Mutating a minibinder against a glyoxalase-family protein from Neiella

The starting design is a 91-residue minibinder modelled against a glyoxalase/fosfomycin resistance/dioxygenase domain-containing protein from Neiella.

Target sequence, possibly one domain of the protein: MSVQFDHFNISAPMEVLLIEKEFFHRVFGFAAGSRPQFAKEGYWLYNGEQAVIHLSKSDNHSNQNENGYLDHIAFRMTGLASLLTTLEELKVPFRRQVNEHLNMTQVFFKSPAGVGLEANFVAEFVTEALD

Starting design: SYDDDPNYDLAKYKHRHYGTFAEAEAIQEELFDKLTKIPGAIVNADILLEEPDPDDPDLGLYAIYLRVRWPKGDEEARRQVEEIVDRVLNQ

Predicted starting complex, target first:
Amino acid sequence: MSVQFDHFNISAPMEVLLIEKEFFHRVFGFAAGSRPQFAKEGYWLYNGEQAVIHLSKSDNHSNQNENGYLDHIAFRMTGLASLLTTLEELKVPFRRQVNEHLNMTQVFFKSPAGVGLEANFVAEFVTEALD
Amino acid sequence: SYDDDPNYDLAKYKHRHYGTFAEAEAIQEELFDKLTKIPGAIVNADILLEEPDPDDPDLGLYAIYLRVRWPKGDEEARRQVEEIVDRVLNQ
Repeated sequence: MSVQFDHFNISAPMEVLLIEKEFFHRVFGFAAGSRPQFAKEGYWLYNGEQAVIHLSKSDNHSNQNENGYLDHIAFRMTGLASLLTTLEELKVPFRRQVNEHLNMTQVFFKSPAGVGLEANFVAEFVTEALD
Repeated sequence: SYDDDPNYDLAKYKHRHYGTFAEAEAIQEELFDKLTKIPGAIVNADILLEEPDPDDPDLGLYAIYLRVRWPKGDEEARRQVEEIVDRVLNQ
């Protein structure tokens, strides 16, 4: 038996998904790509050859990301300084933690749809402290 | 630096906490959660270990950095920022 992570799906009105699509492209470099025809409109956002984020049109979902049990999803990446610059340009609130036990920096923020996100960076540490 | 955005007022805070990473994280999370509820506020926070305890690997002097921006001239936002920071850090 083998199991591999495949994707997360975010369901929201199309106007929310359009903003979400551009955000994932700007922050993580995920680009919209090939998607089979489904009854509902949407986008598949690719990391390389993998459609790791699926966006599906829904008028029946609400923005209820406050205090939900699914707190965040996380992506391992490189380029900590660049990520922080992008979040500042986008005026996205974030908190950063240097976790020496894990030998990494973790950055927590939210997408425009209110999805909790973490970017983590093995062996990257930047003290461009807020001062 | 990006501190001079003309659409925003800005405050910067640095707080030192001697204790565990978890204690510093709790302070950061409380500040972040409360401040991000202020309409129009943009909050950035950081935790750095300035000095580990020489005898206990679980302890150290942590610096908690906080940068808060709010719409320029919004005195209610300014008041809320100052009140939250004072309450959380001076407990």

The binder lays its second strand alongside the target strand that runs from Phe94 to Asn99, pairing backbone to backbone. Its first helix covers target Pro93, Arg95 and Gln97, while its third strand reaches Ala129, Leu130 and Glu88. All structures and changes in binding described here are computed predictions, unconfirmed by measurement. Each variant is compared with the parent, the best design up to that point. Mutations are always in the binder.

1. The variant A45W, L48F, R67K is strongly disfavored by the calculation. In the parent, binder Ala45 pairs with the backbone of target Phe94 and Arg96, Leu48 grazes Val98, and Arg67 forms a salt bridge with Glu88. The variant has no reliable docked structure. Tryptophan may crowd the paired strands, but the three mutations cannot be judged separately.

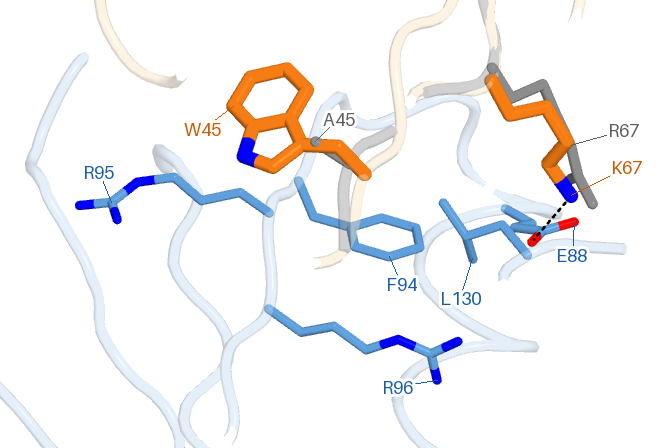
A45W and R67K near target Glu88, Phe94, Arg95 and Arg96, with old side chains gray, new ones orange and target residues blue. The close-ups each come from a single predicted structure, whose polar contacts are dashed; the text goes by what most predictions agree on, which may be fewer bonds.

2. Combining Q28Y, I42E and V43L underperforms badly in silico. Binder Gln28, on the first helix, had hydrogen-bonded to target Gln97 and the Arg96 backbone. On the second strand, Ile42 rested against Lys91 and Val43 paired with Phe94. Both helix and strand are thus altered, and the model is too uncertain to show which matters.

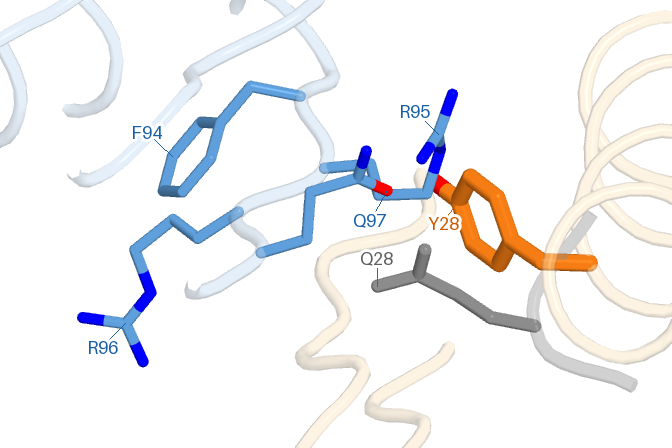
Q28Y beside target Phe94, Arg95, Arg96 and Gln97.

3. With Y2N, Q28Y and A45M, the design underperforms the parent in silico. Binder Asn2 gains a hydrogen bond to the target Glu88 backbone, and Met45 keeps the contacts alanine made. Tyr28 still reaches Arg95 and Arg96 but loses the hydrogen bond to Gln97, against which binder Glu25 also stops packing. A poorer fit around Gln97 is a plausible cause.

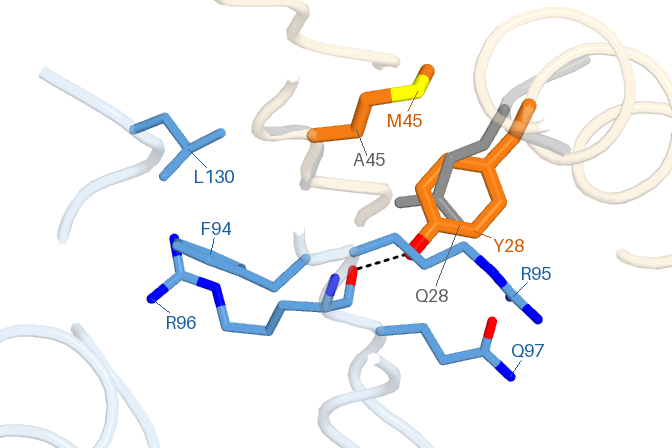
A45M and Q28Y with the target strand from Phe94 to Gln97.

4. The calculation disfavors Q28F, made alone. Phenylalanine still lies against target Arg95, but its ring cannot replace glutamine's hydrogen bonds to Gln97 and the Arg96 backbone. Binder Glu25 again loses its packing on Gln97. This single mutation suggests that the site suits a slender polar side chain better than an aromatic one.

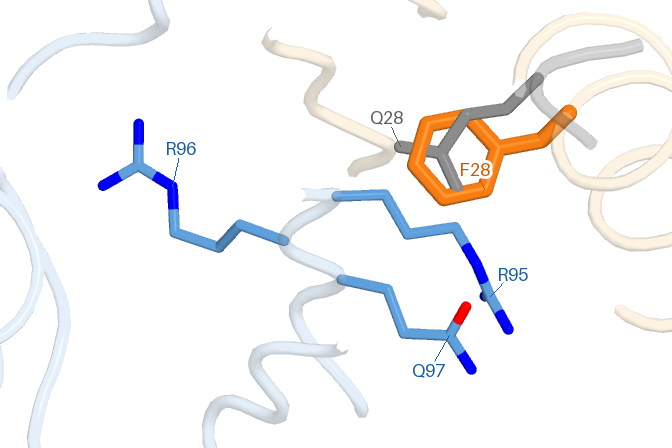
Q28F next to target Arg95, Arg96 and Gln97.

5. Y8K, F21L and F32W together fall far short of the parent in silico. All three replace aromatic contacts: binder Tyr8 with target Lys91, Phe21 with Gln97, and Phe32 with Pro93 through Arg95. A lysine near Lys91 could be repelled, and leucine offers less surface than phenylalanine. With no dependable model of the complex, these remain conjectures.

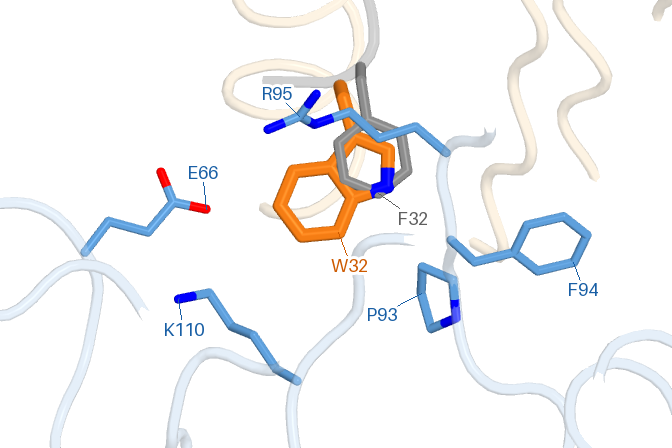
F32W near target Pro93, Phe94 and Arg95.

6. The set E29D, F32W, N44E is disfavored by the calculation. The shorter binder Asp29 keeps the salt bridge to target Arg95 but no longer packs against it. Trp32 covers the same residues as phenylalanine, although nearby Thr36 leaves Pro93. Glu44 brings negative charge close to target Glu88, whose salt bridge with binder Arg67 disappears. Repulsion and looser packing may both contribute.

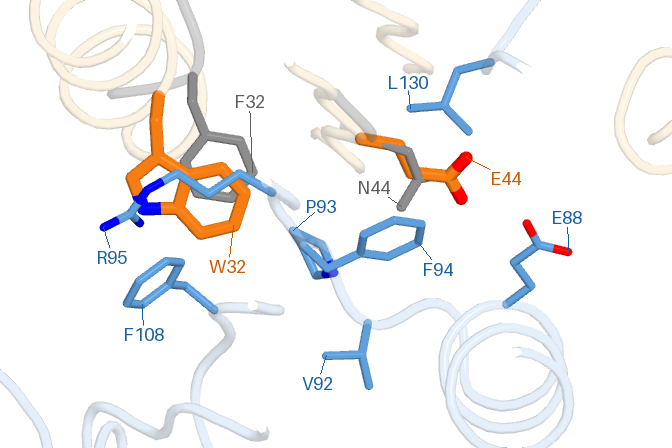
F32W and N44E with target Glu88, Pro93, Phe94 and Arg95.

7. Y2R, Y8W and L66I leave the design level with the parent in silico. Binder Trp8 rests on target Lys91 as tyrosine did, and position 66 stays away from the target. Arg2 puts positive charge near Lys91, which loses its salt bridge with binder Asp5. Binder Gln28 also loses its hydrogen bond to Gln97, while Phe21 gains contact with Val98. The changes may offset one another, or each may matter little.

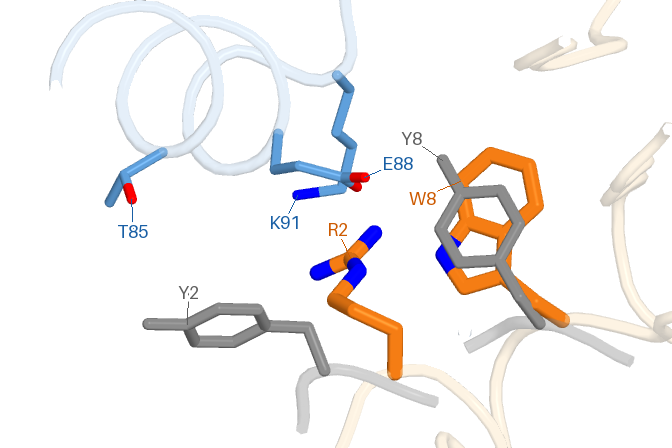
Y2R and Y8W near target Thr85, Glu88 and Lys91.

8. The single mutation A45I outperforms the parent by a wide margin in silico. Binder Ile45 retains the backbone pairing with target Phe94 and Arg96 and makes no new contact, so its own contacts do not explain the gain. Isoleucine is branched at the beta carbon and favors strands more than alanine does, so it may steady the pairing strand. This variant becomes the parent.

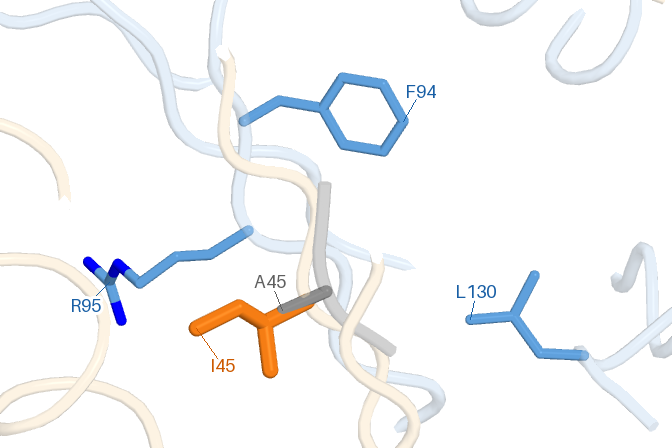
A45I with target Phe94, Arg95 and Leu130.

9. The calculation strongly disfavors E25F, Q28A and Y65E in combination. Binder Glu25 and Gln28 had each hydrogen-bonded to target Gln97, which neither phenylalanine nor alanine can do through its side chain. Glu65 substitutes a charge for the ring that lay on Ala129 and Leu130. No convincing bound arrangement emerges, and the loss cannot be assigned to one site.

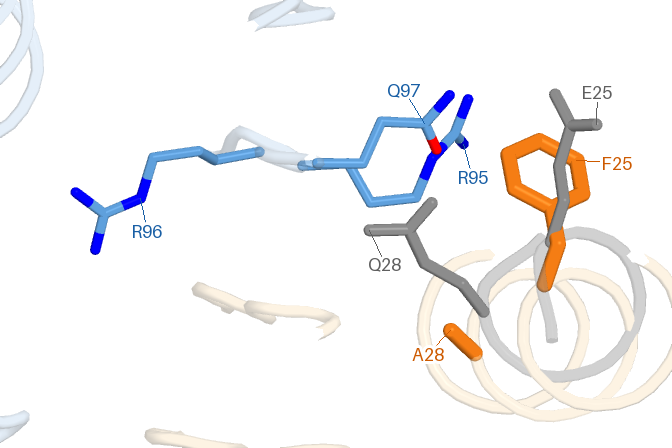
E25F and Q28A beside target Arg95, Arg96 and Gln97.

10. A22D, I47M and L48R together outperform the parent in silico. Binder Met47 keeps its backbone pairing with target Arg96 and Val98 and adds packing on Gln97. Arg48 touches Val98, as leucine did, but also reaches Ala129 and hydrogen-bonds to the backbone of Val126 and Thr127. Asp22 makes no lasting contact. Elsewhere, binder Lys12, Phe21 and Glu29 gain packing on Asp131, Asn99 and Arg95, respectively. The wider interface appears to outweigh the like charges of Arg48 and target Arg96, and the loss of Gln28's hydrogen bonds to Arg95 and Arg96. No mutation can be credited alone, and all three pass into the new parent.

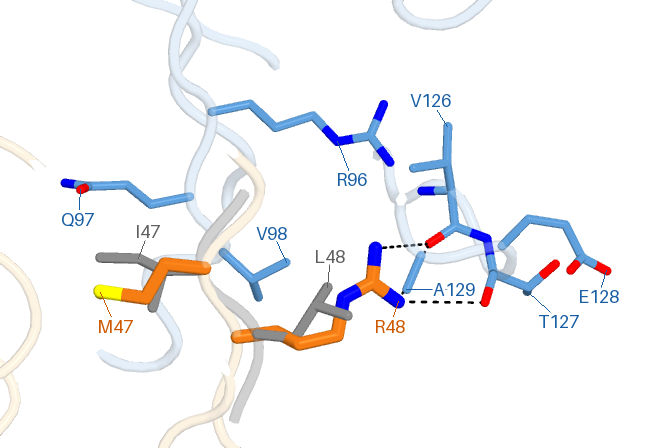
L48R and I47M between target Arg96 to Val98 and Val126 to Ala129.

11. K12R is neither favored nor disfavored by the calculation. On the binder's first strand, arginine packs against target Asp131 and hydrogen-bonds to its backbone, just as lysine does. Either long, basic side chain seems adequate at the end of the target chain, and the parent keeps Lys12.

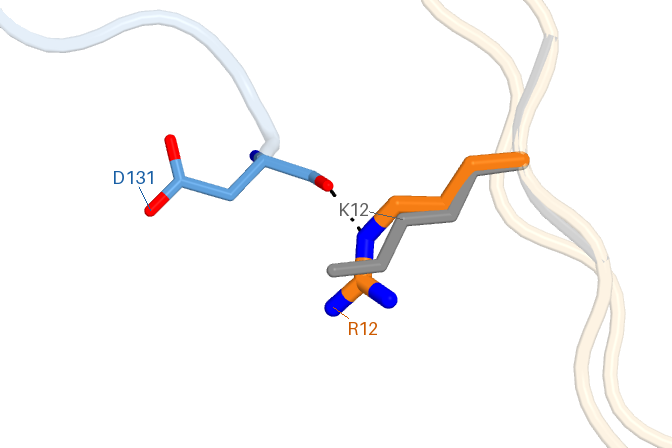
K12R beside target Asp131.

12. The variant K12Y, E25S, F32D underperforms in silico. Binder Tyr12 touches target Asp131 without the hydrogen bond, and Ser25 only brushes Gln97. Asp32 retains contact with Arg95 but gives up Pro93 and Phe94, a nonpolar surface that probably suits a ring better than a charge. Binder Thr36 also leaves Pro93, and Asp46 loses its hydrogen bond to Leu130. A new bond from Asn44 to the target Val92 backbone evidently does not compensate.

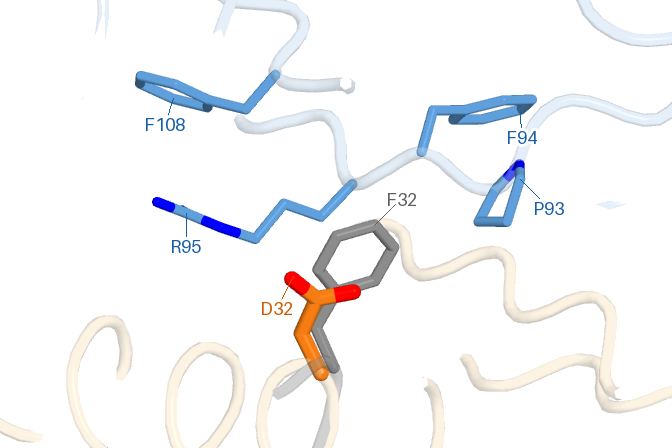
F32D with target Pro93, Phe94, Arg95 and Phe108.

13. Introducing E25A, I42R and Y65W gives a design that the calculation disfavors. Binder Arg42 and Trp65 preserve the packing of their predecessors, on target Lys91 and on Ala129 and Leu130. Ala25, however, hardly reaches Gln97 and has no polar group to offer it. Binder Tyr8, Asp46 and Arg67 also lose interactions with Lys91, Leu130 and Glu88, respectively, so the shortened residue 25 may be only part of the cause.

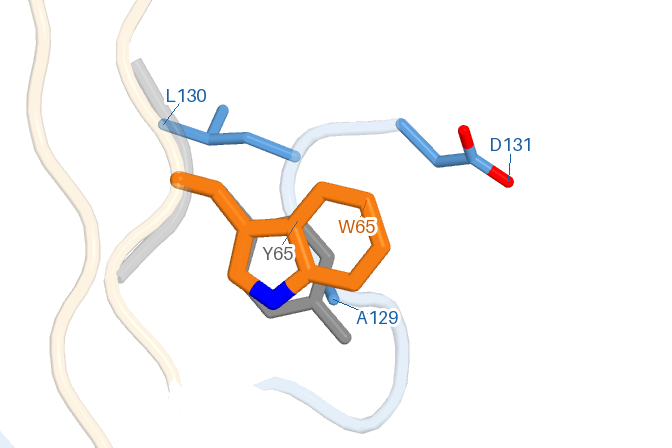
Y65W against target Ala129, Leu130 and Asp131.

14. On its own, Y8W performs about as well as the parent in silico. The larger binder ring lies against target Lys91 and finds no additional partner. As in variant 7, tyrosine and tryptophan appear interchangeable here, and Tyr8 is retained.

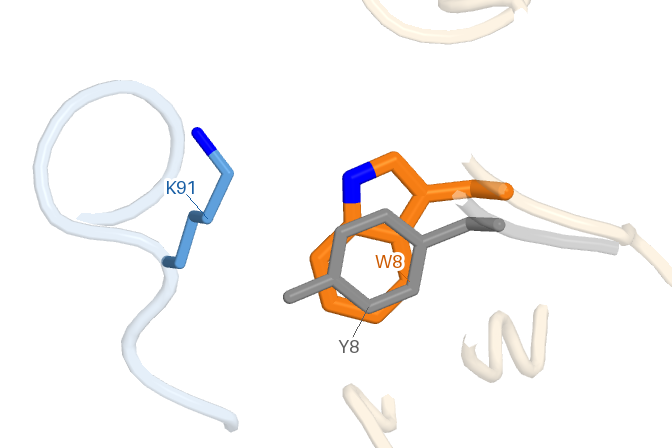
Y8W beside target Lys91.

15. Q28T, F32I and I45F are, as a group, heavily disfavored by the calculation. Binder Thr28 loses the hydrogen bond to target Gln97, and Ile32 keeps Arg95 but no longer covers Pro93 or Phe94. Phe45 preserves the strand pairing, and binder Glu25 and Asn44 gain polar contacts with Arg95 and Phe94. Yet Glu25, Glu29 and Thr36 all lose packing, which suggests that the helix sits less snugly along the target.

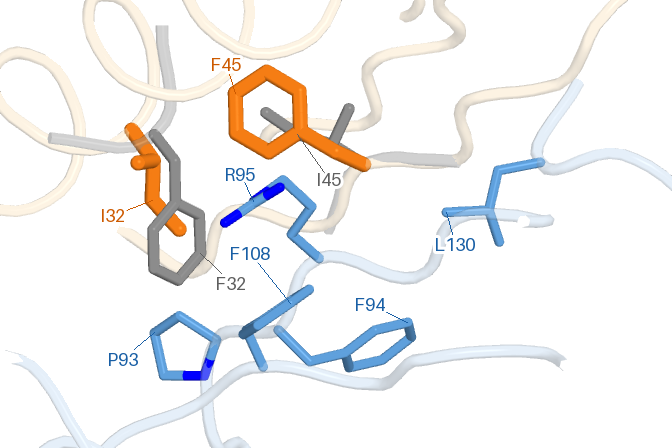
I45F and F32I near target Pro93, Phe94 and Arg95.

16. The combination Y8S, I45R, D46E greatly underperforms the parent in silico. Binder Ser8 loses touch with target Lys91, and Arg45 places a positive charge beside Arg95. Glu46 keeps the salt bridge to Arg96 and extends its packing to Val98 and Ala129, but binder Glu25 and Phe21 lose Gln97 and Asn99, respectively. Repulsion at Arg95 and a displaced helix may outweigh the added contacts.

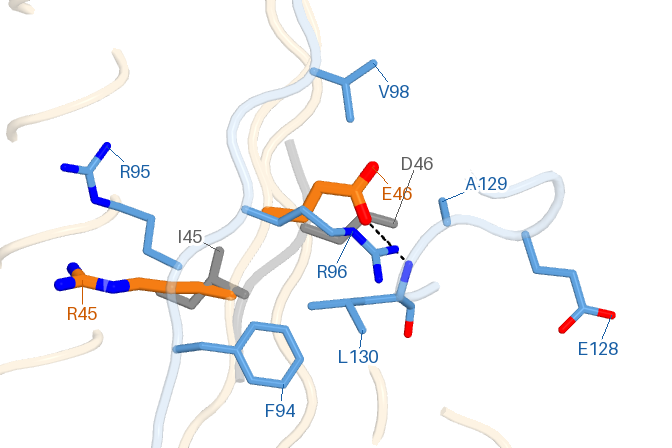
D46E and I45R with target Phe94, Arg95, Arg96, Ala129 and Leu130.

The best design is variant 10, which carries A22D, A45I, I47M and L48R. It far outperforms the starting design in silico, and its interface is modelled with confidence.

Final design: SYDDDPNYDLAKYKHRHYGTFDEAEAIQEELFDKLTKIPGAIVNIDMRLEEPDPDDPDLGLYAIYLRVRWPKGDEEARRQVEEIVDRVLNQ

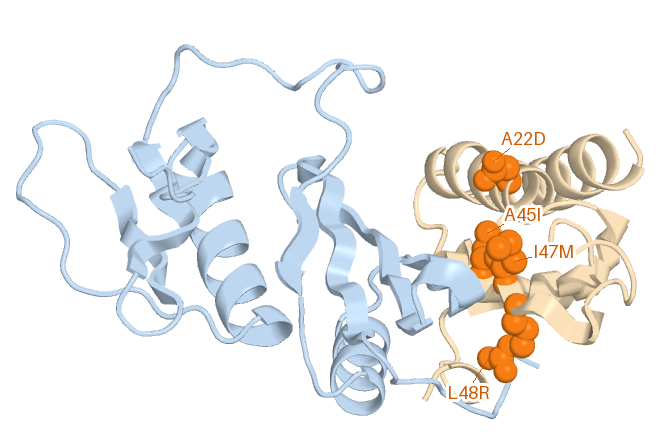
The final complex, with the target pale blue, the binder pale orange and the side chains that differ from the start as orange spheres.

Against this target, the predictions favor a binder strand, residues 43 to 47, that pairs with the backbone of Phe94, Arg96 and Val98. Isoleucine at binder position 45 is the best-supported choice. Met47 and Arg48, favored together with Asp22, extend the interface over target Gln97 and the loop from Val126 to Ala129, while binder Asp46 and Arg67 complement the charges of Arg96 and Glu88.

On the binder helix, the predictions favor polar side chains long enough to reach target Gln97, as Glu25 and Gln28 are, with Glu29 against Arg95 and Phe32 over Pro93 and Phe94. The periphery is more permissive, accepting tyrosine or tryptophan at position 8 and lysine or arginine at 12.

The clearest thing to avoid is an aromatic ring at binder position 28. Small residues at 25, nonaromatic residues at 32, an acid at 44, and tryptophan, phenylalanine, methionine or arginine at 45 also accompany poorer predicted binding, though only ever alongside other mutations.